# Designing a minibinder for a Streptomyces sulfotransferase

The target is a sulfotransferase from Streptomyces.

Target sequence: MRDPRMSAIGKGLKRRGRLMAEAVRPPRRILDGVPSPRSPEGTDGLPYVAPPAPRLVDSPVFVLSSVRSGSTLLRVLLNSHSQIRAPHEMHLRTVHVHLSRDFTAEAMRALELDKDELEHALWDRLLHLELTRSGKRIIVDKTSPNTLVWPRLHRCWPSARYRTLAH

Starting binder sequence: MDAISLLKWIFKNPTGKTKDGKELDKVEIIDLVDILFDIFEEYASLIEDNDVDDDEPDKEAKKLAREKFEENGISVSGIFDELD

All structures and binding effects here are computed rather than measured, and may be mistaken.

## Mutant 1

Once the binder has asparagine in place of Gly16 and methionine in place of Ile29, predicted affinity is lower than for the starting design, which remains the incumbent, or best so far. In helix 2, Ile29 packs against target Gln83, Ile84, Arg137 and Ile138; methionine keeps only Gln83 and Ile138, so a branched side chain may fit better. Asn16, in a loop, finds no steady partner, and binder Lys26 leaves Ile138.

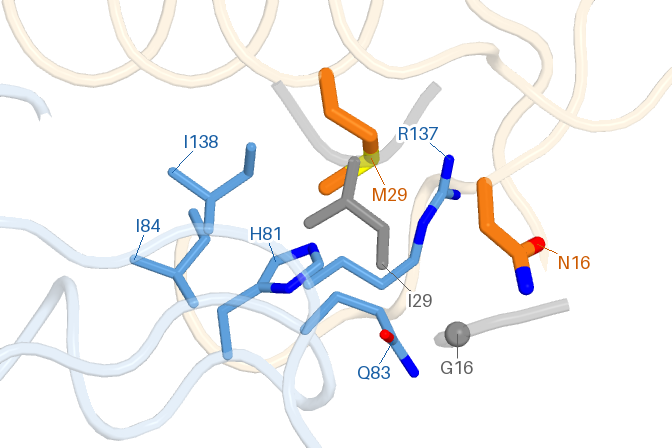
Met29 and Asn16 near target His81, Gln83, Ile84, Arg137 and Ile138, with old side chains gray, new ones orange and target residues blue. Throughout, dashed lines are the polar contacts of just the one model drawn; some don't hold up in repeat predictions, and the text doesn't count them.

## Mutant 2

In simulations of the complex, the mutant with alanine in place of Thr15, asparagine in place of Gly16 and aspartate in place of Lys26 binds far less favorably than the incumbent. Asn16 hydrogen-bonds to target His81, and Asp26 trades packing on target Ile138 for a salt bridge with Arg137. However, binder positions 14 and 15 lose their backbone hydrogen bonds to His81, which may matter more.

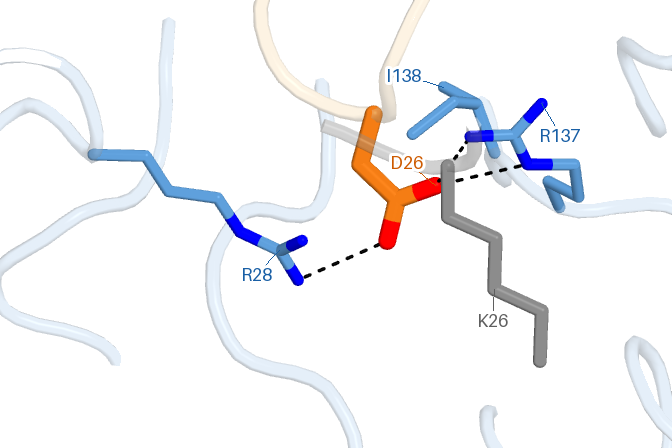
Aspartate in place of Lys26, with target Arg28, Arg137 and Ile138.

## Mutant 3

The binder with tryptophan in place of both Ala3 and Glu41, and isoleucine in place of Ser45, is predicted to underperform the incumbent badly. No reliable bound arrangement emerges. Of the original residues, only Glu41 in helix 2 engages firmly, against target Leu165 and His167; a bulky indole may not fit there.

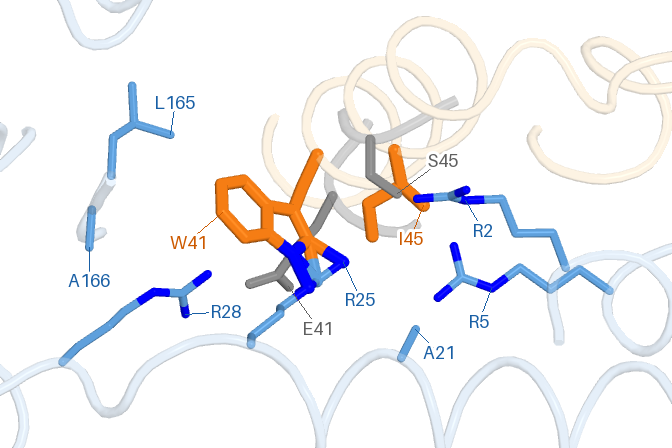
Trp41 and Ile45, with target residues including Arg25, Arg28, Leu165 and Ala166.

## Mutant 4

With valine in place of Lys19 and tyrosine in place of Phe40, expected affinity is much lower. Position 19 makes no lasting contact either way. Phe40, in helix 2, lies against target Gly70, Leu73, Leu74, Leu77 and Leu165. Tyrosine hydrogen-bonds to the Gly70 backbone but loses Leu165, and its hydroxyl may be costly to bury among leucines.

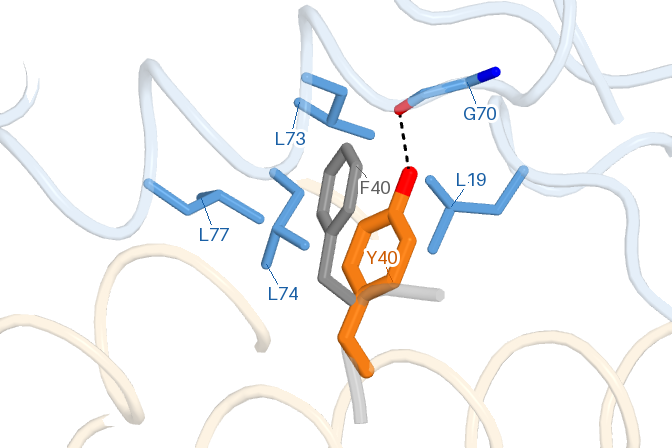
Tyrosine in place of Phe40 near target Gly70, Leu73, Leu74 and Leu77, with the old binder overlaid on the new pose.

## Mutant 5

Modelled binding is far less favorable with glycine in place of Asp34, lysine in place of Ala44 and threonine in place of Val52. The binder docks differently, with Lys44 reaching target Leu165 and Ala166, and Thr52 meeting target Thr72. Glycine forfeits the salt bridge from Asp34 to target Arg163, and its flexibility may also loosen helix 2.

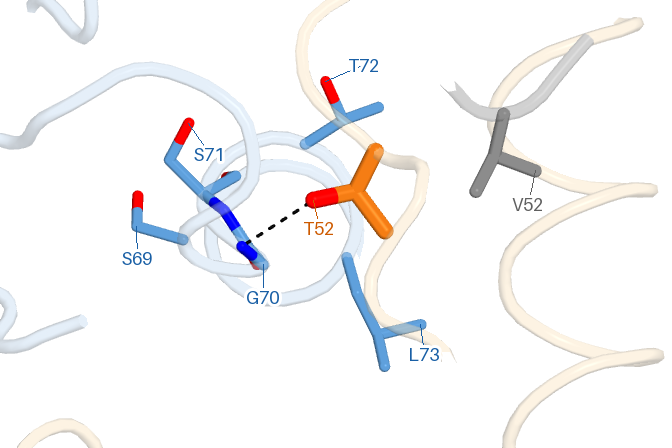
Threonine in place of Val52 near target Ser69 to Leu73, with the old binder overlaid on the new pose.

## Mutant 6

The binder with asparagine in place of Gly16, arginine in place of Glu60 and aspartate in place of Glu71 is predicted to outbind the incumbent. Where glycine only brushes target His81, Ser82 and Gln83, Asn16 packs on Gln83. The other two positions, in helix 3, stay clear of the target, and binder Tyr43 leaves target Ile9 as the pose adjusts. The added packing may help, but Asn16 also appears in mutants 1 and 2, so it cannot simply take the credit. All three substitutions pass into the new incumbent.

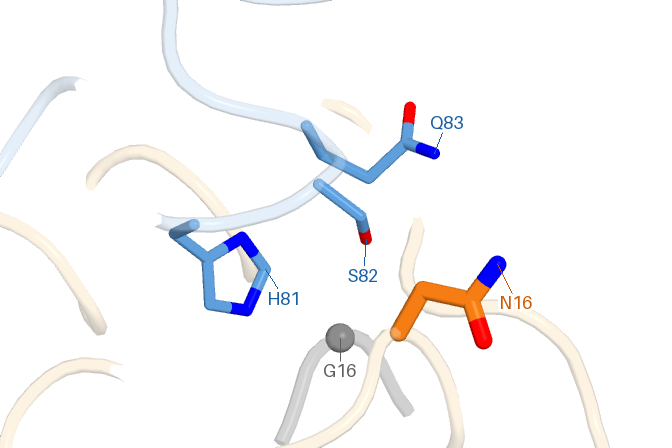
Asparagine in place of Gly16, with target His81, Ser82 and Gln83.

## Mutant 7

Once glutamate stands in place of both Asp34 and Ser45, with tyrosine in place of Phe40, predicted affinity falls sharply. The longer Glu34 pairs with target Arg161 instead of Arg163, Tyr40 again bonds to target Gly70, and Glu45 finds no partner. Meanwhile, binder Thr15 and Asn16 release target His81 and Gln83. The new polar contacts may draw the binder away from its loop anchorage. The incumbent stays.

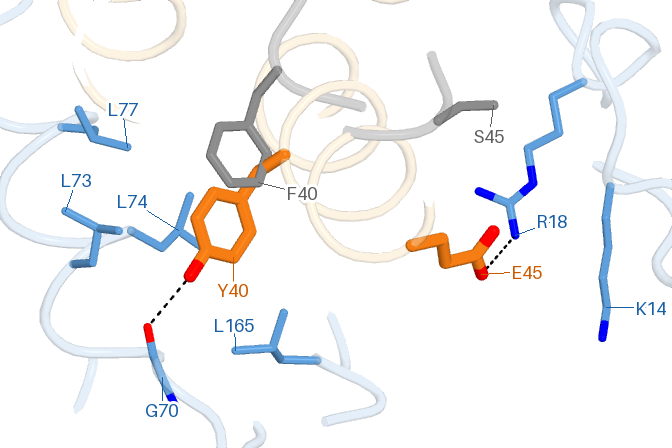
Tyr40 and Glu45, with target residues including Lys14, Arg18, Gly70, Leu74 and Leu165.

## Mutant 8

In simulations, the mutant with isoleucine in place of Lys12, glutamine in place of Leu24 and asparagine in place of Asp34 binds much less favorably. Its placement is too uncertain to read. In the incumbent, these positions meet target Ser80, Arg137 and Arg163, respectively. Neutral asparagine cannot form aspartate's salt bridge, one possible cause among three.

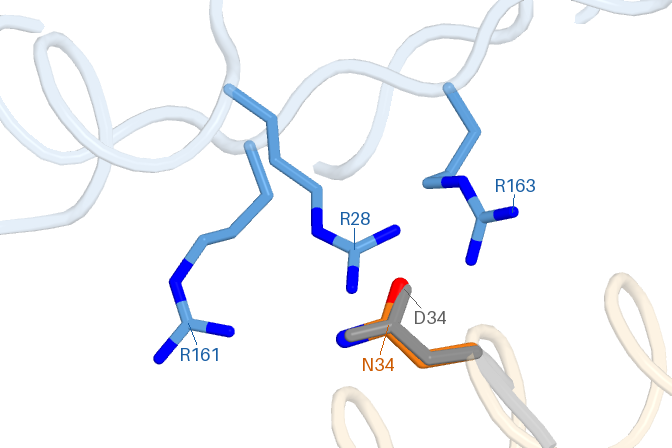
Asparagine in place of Asp34 near target Arg28, Arg161 and Arg163, with the mutant overlaid on the earlier pose.

## Mutant 9

The binder with tyrosine in place of Lys26, tryptophan in place of Phe37 and histidine in place of Glu41 is expected to trail the incumbent by a wide margin. Tyr26 adds a hydrogen bond to the backbone of target Ser59. Trp37 keeps most of phenylalanine's partners, but His41 abandons target Leu165 and Ala166 for Val24. Binder Thr15 and Asp34 lose backbone hydrogen bonds, suggesting that the larger rings displace helix 2 and the loop.

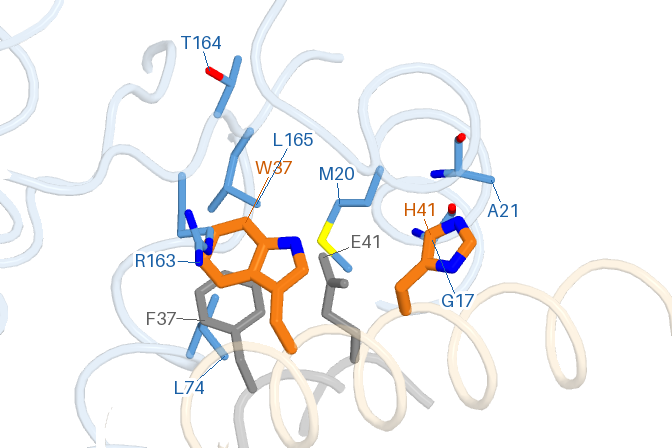
Trp37 and His41, with target residues including Met20, Leu74, Arg163 and Leu165.

## Mutant 10

With valine in place of Thr15 and methionine in place of Leu24, computed affinity is much lower. Met24 preserves the backbone hydrogen bond to target Arg137. Valine resembles threonine without its hydroxyl, yet binder positions 14 and 15 both lose their bonds to target His81, while Lys12 and Asn16 also disengage. Threonine may help shape this loop.

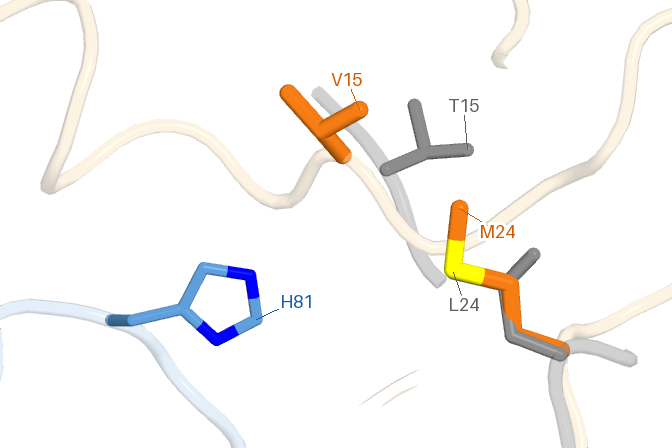
Met24 and Val15 with target His81, the old binder overlaid on the new pose.

## Mutant 11

Simulated binding is far less favorable with aspartate in place of Leu7 and histidine in place of Glu23. The model settles on no dependable complex. Glu23 only grazes target Arg137, whereas Leu7, in helix 1, packs on target Leu77. Putting a charge against that leucine is the likelier problem.

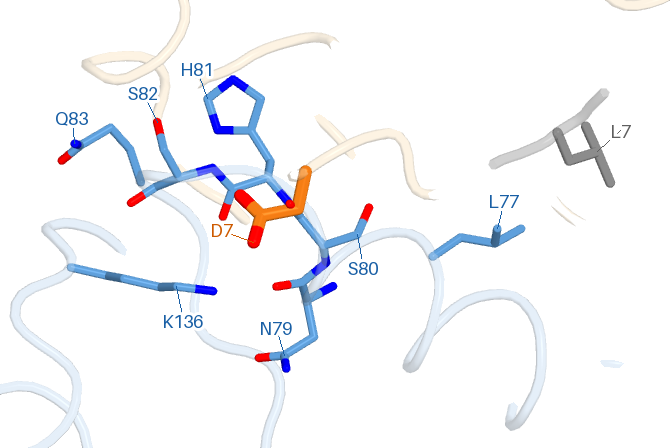
Aspartate in place of Leu7 near target Leu77 and Asn79 to Gln83, with the mutant overlaid on the earlier pose.

## Mutant 12

The binder with alanine in place of Leu7 and asparagine in place of Asp25 is predicted to fall far short of the incumbent. Its docking is unresolved. Asp25 has only a marginal contact with target Arg137. Alanine brings no charge to position 7, so this result and the previous one suggest that covering target Leu77 takes hydrophobic bulk, although neither isolates that position.

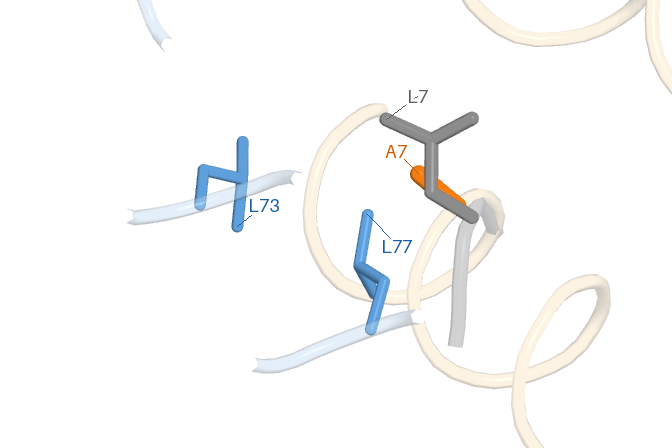
Alanine in place of Leu7 near target Leu73 and Leu77, with the mutant overlaid on the earlier pose.

## Mutant 13

Once the sequence carries valine in place of Pro14, asparagine in place of Asp25 and tyrosine in place of Phe40, expected affinity drops steeply. Tyr40 bonds to target Gly70 and keeps its leucine neighbors, and position 25 remains peripheral. Val14 rests on target His81, but the backbone bonds from positions 14 and 15 disappear, and binder Asn16 moves from target Gln83 to Ser82. Proline's rigidity may hold the loop in register.

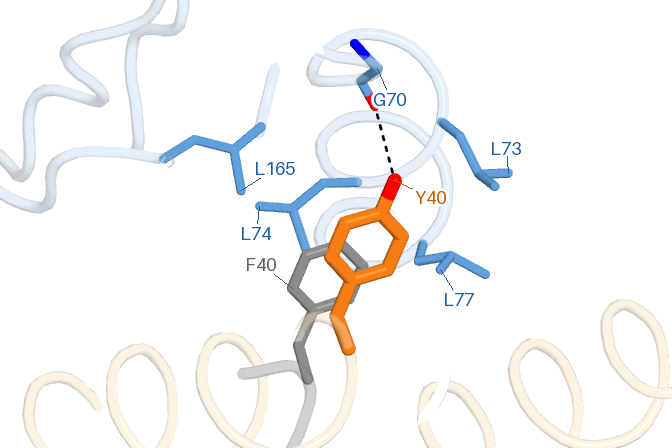
Tyrosine in place of Phe40, with target Gly70, Leu73, Leu74, Leu77 and Leu165.

## Mutant 14

In simulations, the mutant with methionine in place of Phe11, tyrosine in place of Lys26 and leucine in place of Ser45 binds far less favorably. No trustworthy pose results. Phe11, in helix 1, spans target Leu74, Leu77 and Leu78, and flexible methionine may cover them poorly. The changes beside target Ile138 and His167 could also contribute.

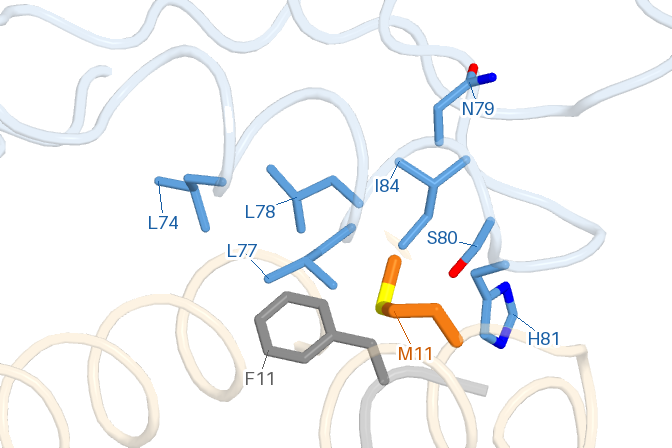
Methionine in place of Phe11 near target Leu74, Leu77 and Leu78, with the mutant overlaid on the earlier pose.

## Mutant 15

The binder with glutamine in place of Glu28 and isoleucine in place of Phe37 is predicted to outbind the incumbent. Position 28 stays off the interface. Ile37 keeps target Leu74 and Arg163 but gives up Val63, Thr164 and Leu165, and binder Phe40 also leaves Leu165. Further along helix 2, Ala44 now meets target Leu13 and Glu48 meets target Lys14. The smaller side chain may let the helix settle better, though removing a charge at position 28 could also matter. Both substitutions enter the new incumbent.

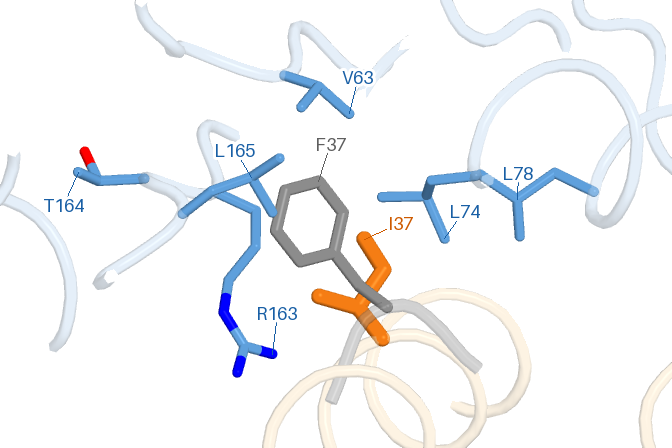
Isoleucine in place of Phe37, with target Val63, Leu74, Leu78 and Arg163 to Leu165.

## Mutant 16

With arginine in place of Asp34 and glutamate in place of Asp38, predicted affinity is much lower, and the incumbent stays. Asp34 makes a backbone hydrogen bond with target Arg163, and Asp38 a salt bridge. Both vanish, as do the binder loop's bonds to target His81. Arg34 sets like charges together, while the longer Glu38 may be poorly positioned to pair.

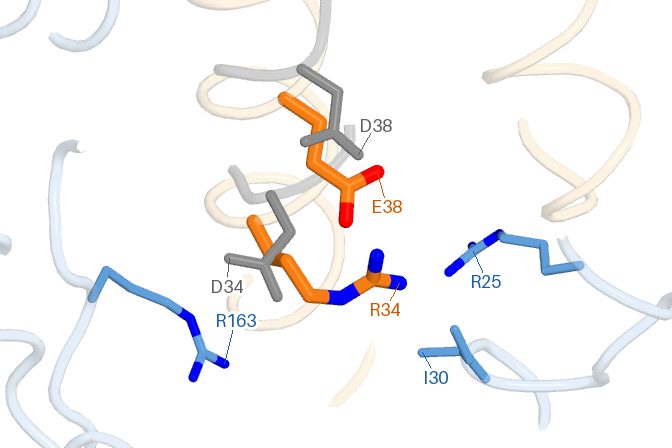
Arg34 and Glu38 near target Arg25, Ile30 and Arg163, with the old binder overlaid on the new pose.

## Mutant 17

Modelled binding is much less favorable with isoleucine in place of Val33, tyrosine in place of Asp34 and arginine in place of Val52. Ile33 adds target Val61 and Ile138 to its partners Ile84 and Val140, while position 52 stays unengaged. Tyr34 bonds to the backbone of target Tyr162 but offers Arg163 no negative charge. Binder Lys12 and Ala44 lose target Ser80 and Leu13, so the extra bulk may unseat other regions.

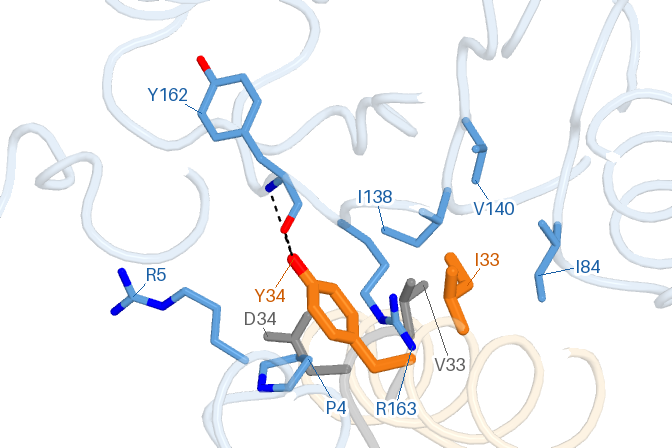
Ile33 and Tyr34, with target residues including Ile84, Ile138, Val140, Tyr162 and Arg163.

## Mutant 18

The binder with phenylalanine in place of Ala3 and glutamate in place of Ala44 is expected to underperform the incumbent greatly. Phe3 makes no stable contact, Glu44 still packs on target Leu13, and binder Asp31 and Asp34 gain salt bridges with target Arg161. The contacts do not explain the loss, although a carboxylate beside leucine may be unfavorable.

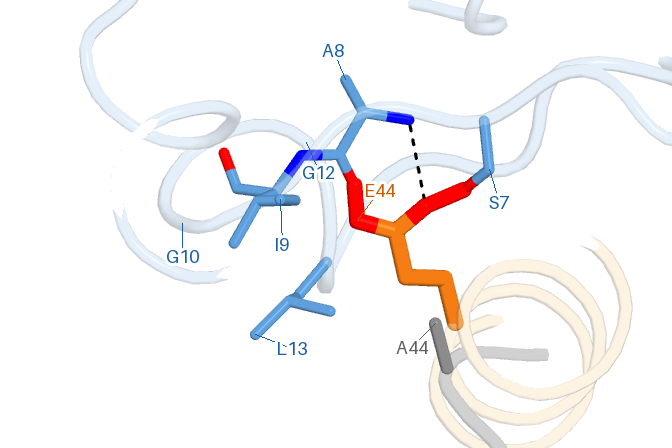
Glutamate in place of Ala44, with target residues including Ile9, Gly10, Gly12 and Leu13.

## What the predictions favor

The best design is mutant 15, predicted to bind far better than the start, with a confidently modelled interface. It carries Asn16, Gln28, Ile37, Arg60 and Asp71.

Final binder sequence: MDAISLLKWIFKNPTNKTKDGKELDKVQIIDLVDILIDIFEEYASLIEDNDVDDDEPDKRAKKLAREKFEDNGISVSGIFDELD

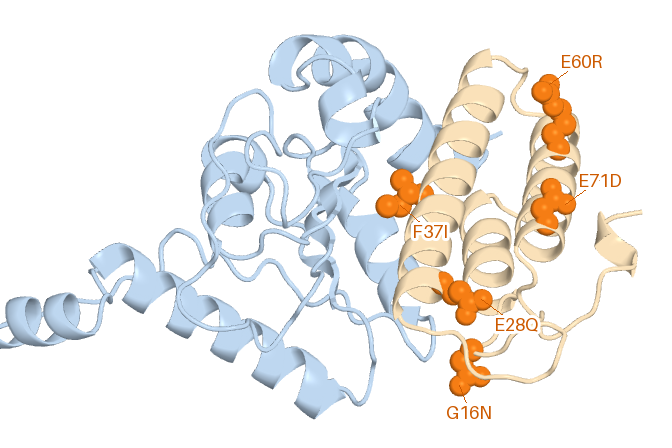
The final complex, with the target pale blue, the binder pale orange and side chains that differ from the start as orange spheres.

Because every mutant combines substitutions, preferences at single positions are inferences. The predictions favor hydrophobic cover for target Leu73, Leu74, Leu77 and Leu78, supplied by binder Leu7, Phe11, Leu36 and Phe40. Branched aliphatic side chains at binder positions 29, 30 and 33 suit the patch around target Ile84, Ile138 and Val140. Isoleucine serves at position 37, and alanine at position 44 beside target Leu13.

The favored polar contacts come from binder Pro14 and Thr15, whose backbones bond to target His81, with Asn16 against target Gln83 and the Leu24 backbone bonded to target Arg137. Short acidic side chains at binder positions 34 and 38 face target Arg163, and binder Glu41 bonds to target Ala166 and His167.

The predictions argue against shrinking or charging binder position 7, replacing Phe11, Pro14, Thr15 or Asp34, adding a hydroxyl to Phe40, and placing large rings at positions 37 and 41. A new hydrogen bond or salt bridge is little reason to keep a substitution when established contacts are lost elsewhere.